Refining a nanobody against a HigB family toxin

The target was a HigB family toxin from a type II toxin-antitoxin system of Pseudomonadota: MTHIISYGSISAFIKKHPGSKTSLNTWYQLTSKNNFPNYNALKEIFPSADVVKNDKGVSLTVFNIHGNKYRLIAAIHYNRNKLYIREILTHDEYDKGKWKSN

The starting binder was a nanobody (VHH): QVQLQESGGGLVQAGGSLRLSCAVSGSIVSTLIMDWYRQAPGKQRELVASLNTRGRTNYADSVKGRFTITRDNAKNTVYLQMNSLKPEDTAVYYCHAMKIRDLDGLDADFYWGQGTQVTVSS

Here is the predicted structure of the unmutated complex.
Amino acid sequence: MTHIISYGSISAFIKKHPGSKTSLNTWYQLTSKNNFPNYNALKEIFPSADVVKNDKGVSLTVFNIHGNKYRLIAAIHYNRNKLYIREILTHDEYDKGKWKSN
Amino acid sequence: QVQLQESGGGLVQAGGSLRLSCAVSGSIVSTLIMDWYRQAPGKQRELVASLNTRGRTNYADSVKGRFTITRDNAKNTVYLQMNSLKPEDTAVYYCHAMKIRDLDGLDADFYWGQGTQVTVSS
Repeated sequence: MTHIISYGSISAFIKKHPGSKTSLNTWYQLTSKNNFPNYNALKEIFPSADVVKNDKGVSLTVFNIHGNKYRLIAAIHYNRNKLYIREILTHDEYDKGKWKSN
Repeated sequence: QVQLQESGGGLVQAGGSLRLSCAVSGSIVSTLIMDWYRQAPGKQRELVASLNTRGRTNYADSVKGRFTITRDNAKNTVYLQMNSLKPEDTAVYYCHAMKIRDLDGLDADFYWGQGTQVTVSS
């Protein structure tokens, strides 16, 4: 089962954006119930997940939350079954690209 | 609405076995992601086992090789077979169901049973 780090990020985002609650809870439940040995295994559970690179060339995984309204950006350590939530952003915040320099 | 009823809890000696049952009503069990959680006193509720709609299972490391989740579609019931029980397995065990309404939108309903006590004596 995948160990998710920074659940506090989910709670904080739901408080600011209550409409994200069901989708973020669904994401959390699906992620925690599964093991992901690689990206292909992740795509079987999350077909809309995508891999992107930040400005330092680090590979990050982006999840669509509540359709296109929100994005969850994670660093996934497949070999350790760990997922770090980096940012949860609105569509507009994601498109502005400031997440790339973090 | 989906309702979950656990049974089969009780007192058992360390090294013993126990089978928990979760009877499902209001939906077909094979259309649900079915889980077992447990909560020991003063601890957070933890996921123990999960069985998806395609029959794939996942287990917490602490129970892997000792516990088995299964589904009986004819009885609309999920089981947790618990072998080689340890005092550390003492907890209230909860059945949980997740009904996906829209996977792409990440939209689902969640249902909890009332829990059944498992006590493992040394």

The site covered a helical stretch of the toxin from Thr22 to Lys33, the loop residues Asn34 and Asn35, and nearby Met1, Glu44 to Pro47 and Asn64 to Gly67. Numbering runs sequentially along each chain, without an antibody scheme. All structures and binding effects here were computed, and none was measured.

In the starting model, the nanobody's Ile33, Asp35, Tyr37, Leu47 and Ser50 surrounded the toxin's Lys33, while Leu106 of CDR3 lay against the toxin's Ser23, Thr26, Trp27, Phe46 and Ile65. This design served as the current lead, and each nanobody mutant was built on and compared with the lead of the time.

The first mutant had threonine in place of Ile33, isoleucine in place of Leu103 and alanine in place of Asp104. Predicted affinity held steady, so the lead stayed. The smaller threonine only grazed the toxin's Lys33, and the two CDR3 positions had made little contact to begin with. The nanobody's Tyr37 lost its hydrogen bonds to the toxin's Gln29 and Lys33, while Asn52 gained one to the toxin's Asn34, perhaps an even trade.

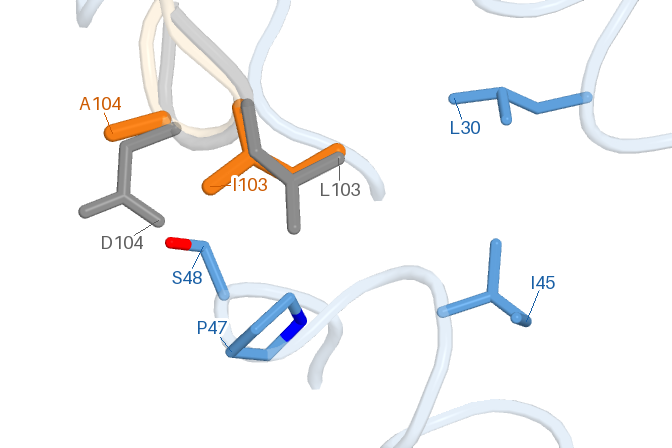
Isoleucine 103 and alanine 104 near the toxin's Leu30, Ile45, Pro47 and Ser48, with old side chains gray, new ones orange and target residues blue. Each close-up shows one of several predicted models, with close polar atoms joined by dashes; the description keeps to bonds found in a majority of the models.

With arginine in place of both Asn58 and Asp107, and tyrosine in place of Leu103, predicted affinity fell. Asn58 in CDR2 had rested on the toxin's Met1 and hydrogen-bonded to its Asn35 and Lys33 backbone. The long, positive arginine kept none of this firmly, which may have outweighed the tyrosine's new packing on the toxin's Pro47. Arg107 made only glancing contact.

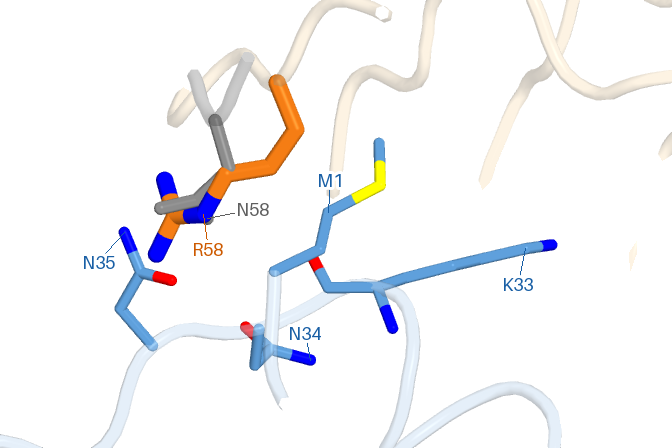
Arginine in place of Asn58, beside the toxin's Met1, Lys33, Asn34 and Asn35.

Arginine in place of Thr31, serine in place of Asp102 and leucine in place of Gly105 raised predicted affinity, and this mutant became the current lead. The contacts at these positions did not explain the gain: 31 and 102 stayed off the target, and 105 kept its backbone hydrogen bond to the toxin's Ser23. Leucine is less flexible than glycine and may have steadied CDR3, but its effect was not isolated.

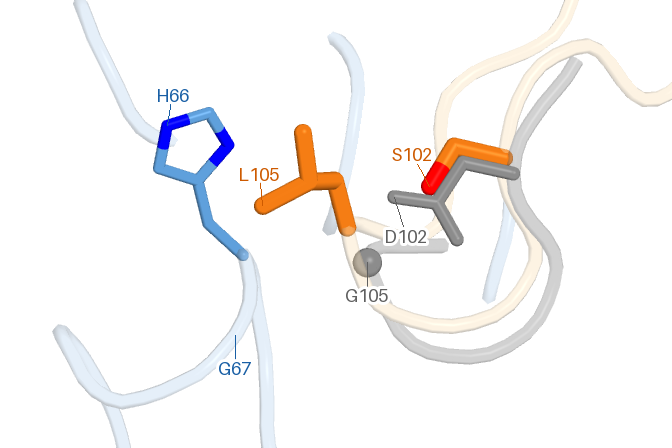
Leucine 105 and serine 102, shown with the toxin's His66 and Gly67.

Next came proline in place of Thr57, isoleucine in place of Met98 and alanine in place of Asp104. Predicted affinity barely moved, and the mutant was set aside. The shorter isoleucine kept methionine's contacts with the toxin's Gln29 and Lys33 but not Thr26 and Leu30. Position 57 lay off the interface, and 104 bonded to the toxin's Gly67 through its backbone, which alanine could do as well.

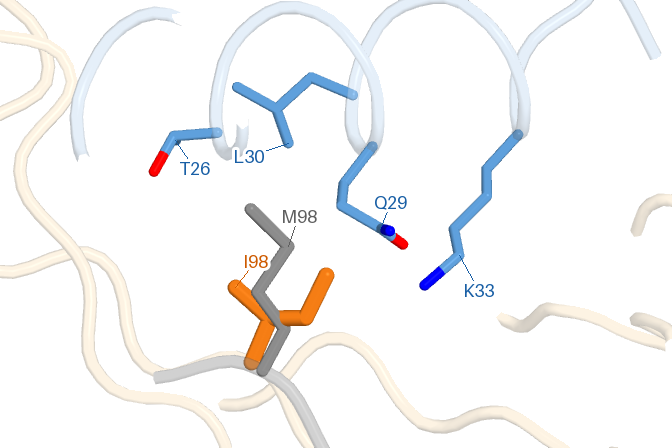
Isoleucine in place of Met98, near the toxin's Thr26, Gln29, Leu30 and Lys33.

A mutant with arginine in place of Ile33, phenylalanine in place of Leu103 and glycine in place of Asp107 fell sharply in predicted affinity and could not be docked reliably. Ile33 had lain against the toxin's Lys33, so arginine would have brought like charges together. Disturbed packing between position 103 and the toxin's Pro47, or a floppier CDR3, could also have contributed.

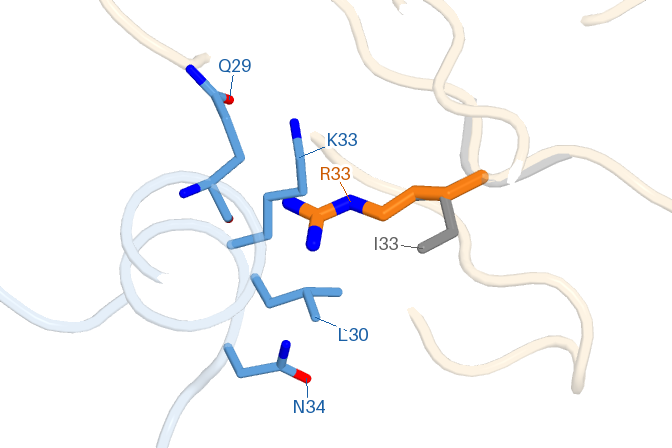
Arginine 33 laid onto the earlier design's pose, by the toxin's Gln29, Leu30, Lys33 and Asn34.

Tyrosine in place of Asp35, arginine in place of Met98 and phenylalanine in place of Ile100 brought a steep fall in predicted affinity, with no dependable model of the complex. Asp35 in CDR1 had formed a salt bridge with the toxin's Lys33, and Met98 had touched the same lysine, so the mutant removed a negative charge there and added a positive one. Ile100 had rested on the toxin's Leu30, where a ring may have fitted poorly.

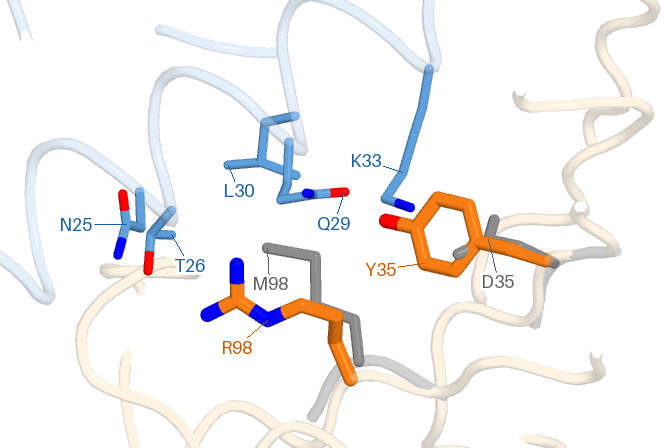
Arginine 98 and tyrosine 35 laid onto the earlier design's pose, with the toxin's Asn25, Thr26, Gln29, Leu30 and Lys33.

When the nanobody carried proline in place of Ser50, lysine in place of Ile100 and isoleucine in place of Leu106, predicted affinity dropped far and the binding mode became uncertain. Proline could have distorted the strand entering CDR2, lysine put a charge where Ile100 had met the toxin's hydrophobic Leu30, and isoleucine reshaped the side chain beside the toxin's Trp27. Any of these might have been responsible.

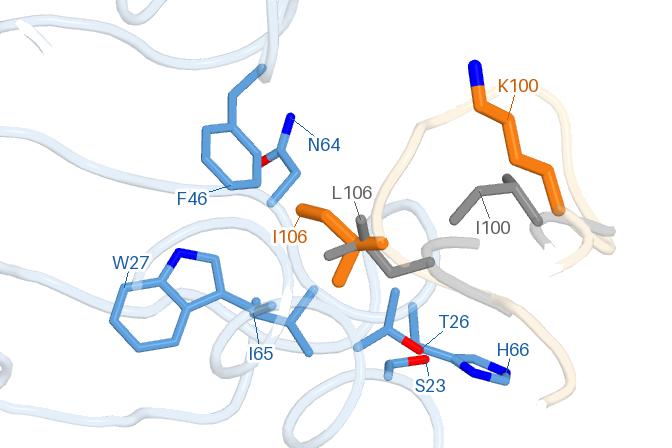
Isoleucine 106 and lysine 100, with the toxin's Ser23, Thr26, Trp27, Phe46 and Asn64 to His66.

Combining tyrosine in place of Asp35, isoleucine in place of Leu106 and glutamate in place of Asp107 lowered predicted affinity greatly. Tyrosine touched the toxin's Lys33 and hydrogen-bonded to its Asn34, but could not supply the salt bridge. Isoleucine kept the hydrophobic contacts yet lost leucine's packing on the toxin's Ser23 and backbone hydrogen bond to Thr26. Glu107 stayed peripheral. Losing polar anchors at both ends of the site plausibly explained the fall.

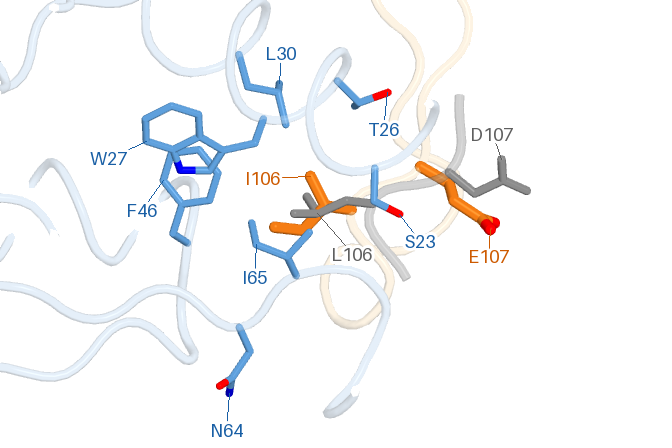
Isoleucine 106 and glutamate 107, with the toxin's Ser23, Thr26, Trp27, Leu30, Phe46, Asn64 and Ile65.

With threonine in place of Ile33, proline in place of Thr57 and alanine in place of Asp104, predicted affinity rose, giving a new lead. The replaced residues added no contacts themselves, and Thr33 loosened on the toxin's Lys33. Elsewhere, Asn52 gained a hydrogen bond to the toxin's Asn34 and Leu105 settled on its His66, although the nanobody's Tyr37 lost its hydrogen bonds. Each replacement had already appeared in a neutral mutant, so the benefit seemed to depend on the combination.

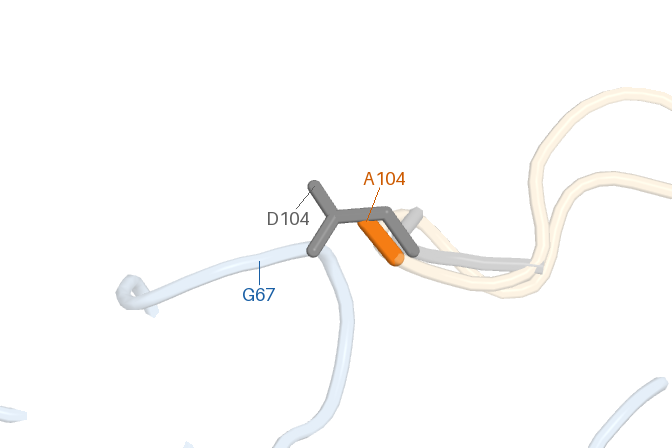
Alanine in place of Asp104, next to the toxin's Gly67.

Isoleucine in place of Leu103, alone, left predicted affinity about level and was not kept. Leucine had packed against the toxin's Pro47, whereas isoleucine merely brushed Pro47, Leu30 and Ile45. That contact apparently contributed little.

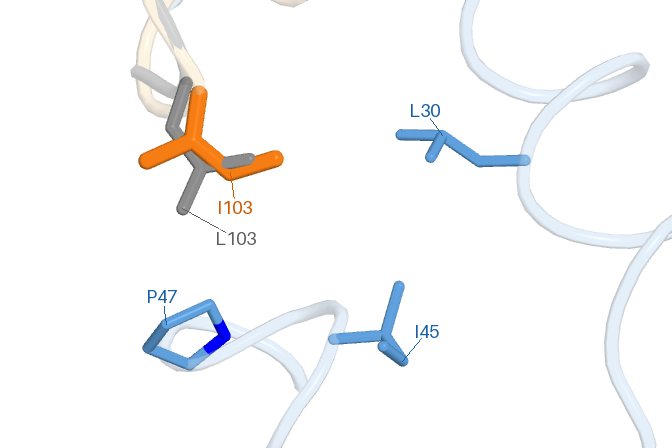
Isoleucine in place of Leu103, near the toxin's Leu30, Ile45 and Pro47.

Leucine in place of Ala104, asparagine in place of Leu105 and serine in place of Phe110 reduced predicted affinity. Leu104 added packing on the toxin's Gly67, and Asn105 exchanged packing on His66 for a hydrogen bond to the Gly67 backbone. The small serine lost the ring's contact with the toxin's Gln29. The two lost packing contacts probably mattered more than the additions.

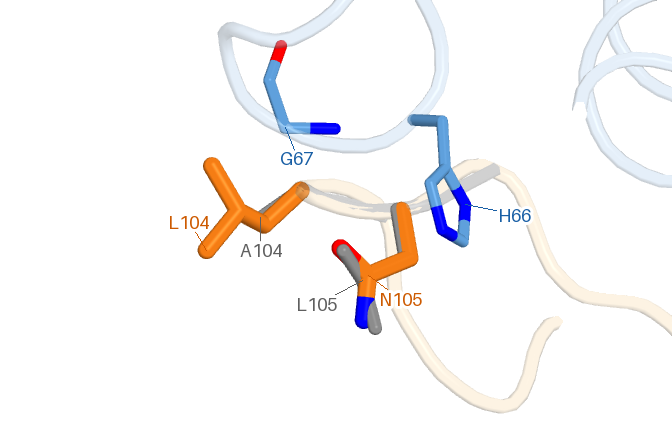
Asparagine 105 and leucine 104 beside the toxin's His66 and Gly67.

Another mutant had lysine in place of Arg54, phenylalanine in place of Leu105 and isoleucine in place of Leu106. Its predicted affinity declined. Despite the same charge, lysine did not keep arginine's salt bridge to the toxin's Glu44. Isoleucine again lost the backbone bond to the toxin's Thr26, along with packing on Ser23 and Ile65. New contacts, including phenylalanine's with the toxin's His66 and Gly67, apparently did not compensate.

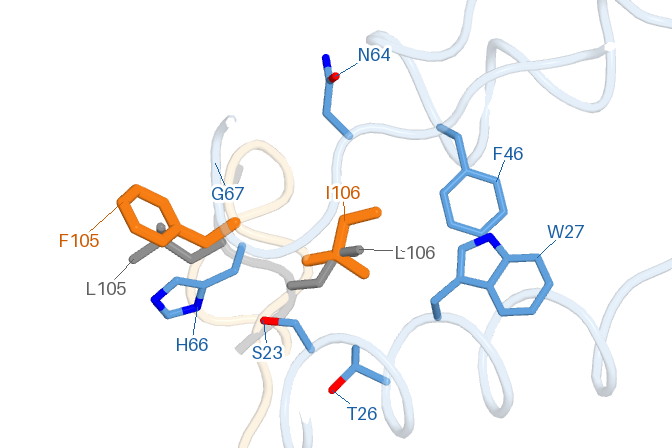
Isoleucine 106 and phenylalanine 105, with the toxin's Ser23, Thr26, Trp27, Phe46, Asn64, His66 and Gly67.

Asparagine in place of Asp35, alanine in place of Ser50 and phenylalanine in place of Ile100 cut predicted affinity severely, leaving no trustworthy pose. Asparagine has aspartate's shape but not its charge, again suggesting that the salt bridge to the toxin's Lys33 mattered. However, Ser50 had also touched that lysine, and phenylalanine could have crowded the toxin's Leu30.

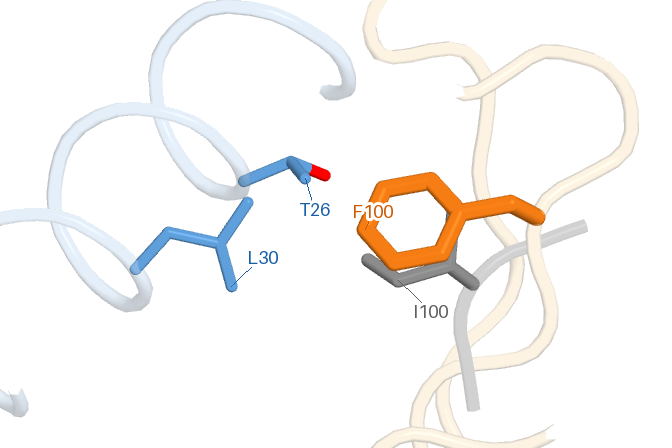
Phenylalanine in place of Ile100, near the toxin's Thr26 and Leu30.

Serine in place of Asn52 was tested singly, and predicted affinity fell. The shorter side chain lost the hydrogen bond to the toxin's Asn34 and found no other stable partner. The nanobody's Tyr37 regained its bond to the toxin's Gln29, but this seemed a poor substitute.

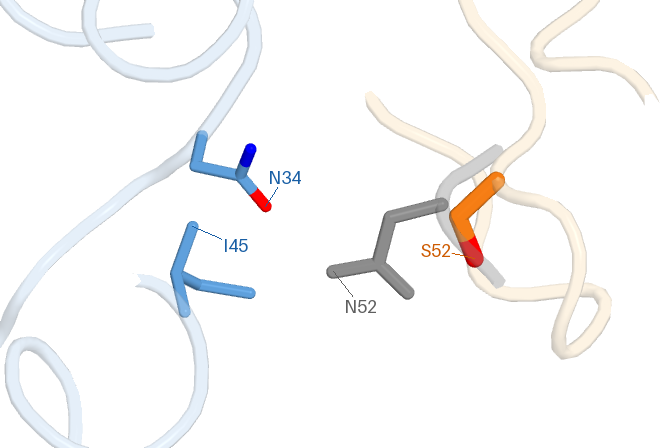
Serine in place of Asn52, with the toxin's Asn34 and Ile45.

With aspartate in place of Asn58 as the only replacement, predicted affinity went down. Aspartate still bonded to the toxin's Asn35 and gained a bond to its Met1 backbone, but lost packing on Asn34 and the bond to the Lys33 backbone. Asparagine's amide can donate a hydrogen bond to a backbone carbonyl and a carboxylate cannot, a likely reason for the loss.

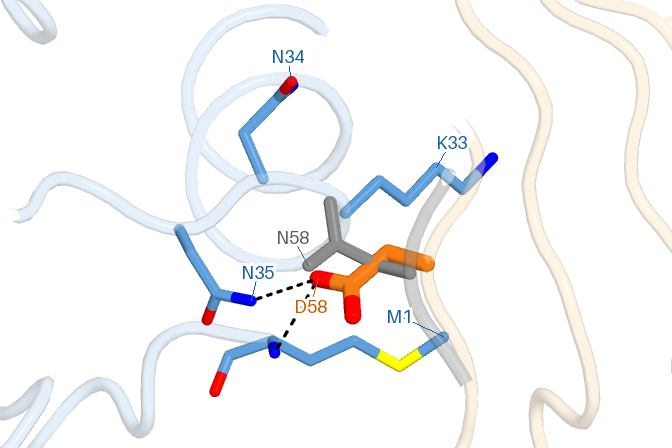
Aspartate in place of Asn58, beside the toxin's Met1, Lys33, Asn34 and Asn35.

Tyrosine in place of Leu105 made no real difference to predicted affinity, so leucine remained. The ring preserved the backbone bond to the toxin's Ser23 and extended packing from His66 to Gly67. The position appeared to have room for bulk without rewarding it.

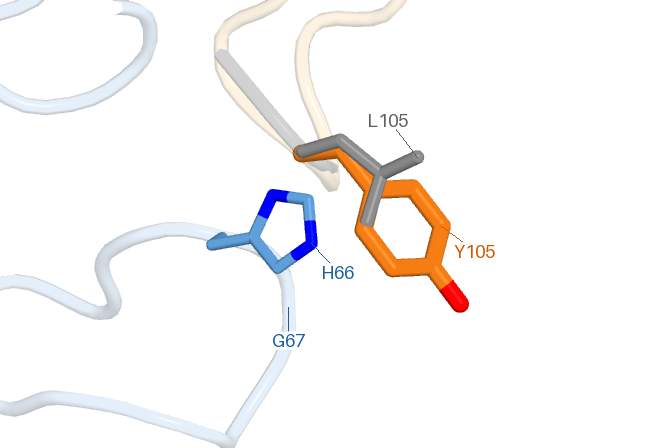
Tyrosine in place of Leu105, against the toxin's His66 and Gly67.

Glycine in place of Ser50, leucine in place of Arg56 and tryptophan in place of Asp107 produced a large fall in predicted affinity. Glycine lost serine's contact with the toxin's Lys33, and Leu56 made no lasting contact. Tryptophan packed on the toxin's Thr22 and His66, but the backbone bonding of CDR3 changed and Ala104 let go of the toxin's Gly67. The large ring may have displaced the loop.

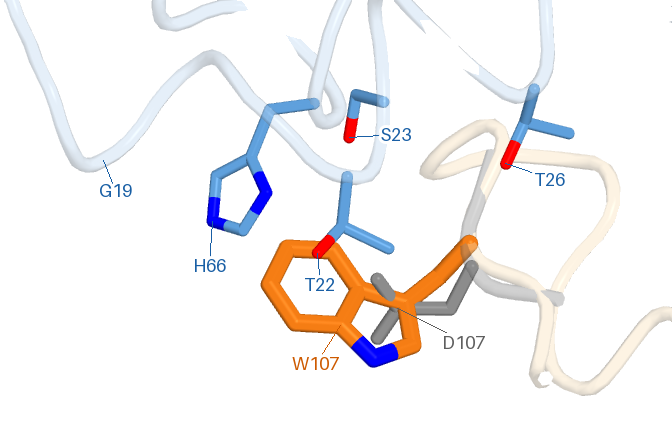
Tryptophan in place of Asp107, among the toxin's Gly19, Thr22, Ser23, Thr26 and His66.

Isoleucine in place of Met98, this time alone, increased predicted affinity and was carried forward. Packing shifted from the toxin's Gln29 and Leu30 to its Lys33, and the nanobody's Tyr37 recovered its hydrogen bond to that lysine. Isoleucine may have restored cover that Thr33 no longer gave the lysine, which would fit the lack of gain in the earlier mutant that still had Ile33.

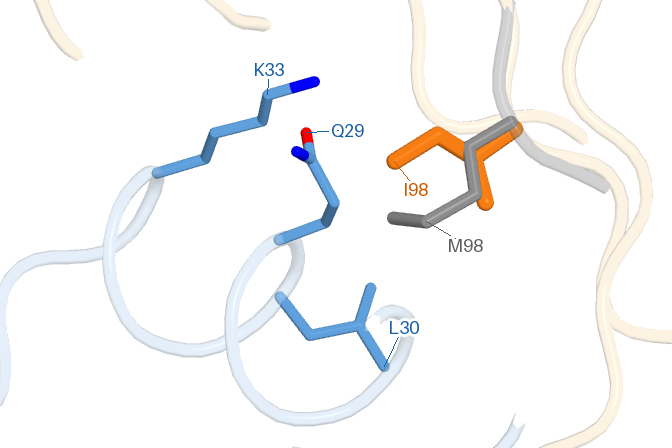
Isoleucine in place of Met98, beside the toxin's Gln29, Leu30 and Lys33.

This mutant was the best overall, with a confidently modelled interface and predicted affinity far above the start. Its replacements were Arg31, Thr33, Pro57, Ile98, Ser102, Ala104 and Leu105, and its sequence was: QVQLQESGGGLVQAGGSLRLSCAVSGSIVSRLTMDWYRQAPGKQRELVASLNTRGRPNYADSVKGRFTITRDNAKNTVYLQMNSLKPEDTAVYYCHAIKIRSLALLDADFYWGQGTQVTVSS

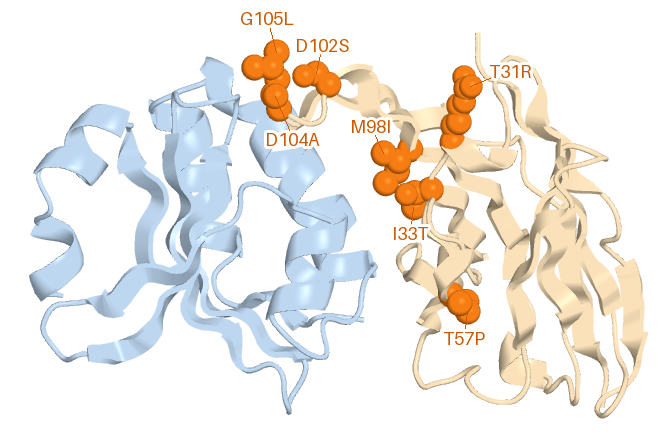
The whole final complex, with the toxin pale blue, the nanobody pale orange and side chains that differ from the start as orange spheres.

The predictions favored a binder that enclosed the toxin's Lys33, with Asp35 supplying negative charge, Tyr37 a hydrogen bond, and Leu47, Ser50 and Ile98 close packing. They favored asparagines at 52 and 58 for bonding to the toxin's Lys33 to Asn35 segment, and the final model paired the toxin's Glu44 with Arg54 and Arg56. In CDR3, the favored arrangement had Ile100 on the toxin's Leu30, Phe110 on its Gln29 and Leu106 against its Trp27, Phe46 and Ile65, with positions 104 to 106 making backbone hydrogen bonds. Position 103 tolerated isoleucine, and 105 tolerated tyrosine.

The predictions argued against shortening the nanobody's Asn52, charging its Asn58 or adding positive charge near the toxin's Lys33. Every mutant that altered the nanobody's Asp35, Ser50, Ile100, Leu106 or Asp107 also lost predicted affinity, though none of these was replaced alone, so their individual importance remained an inference.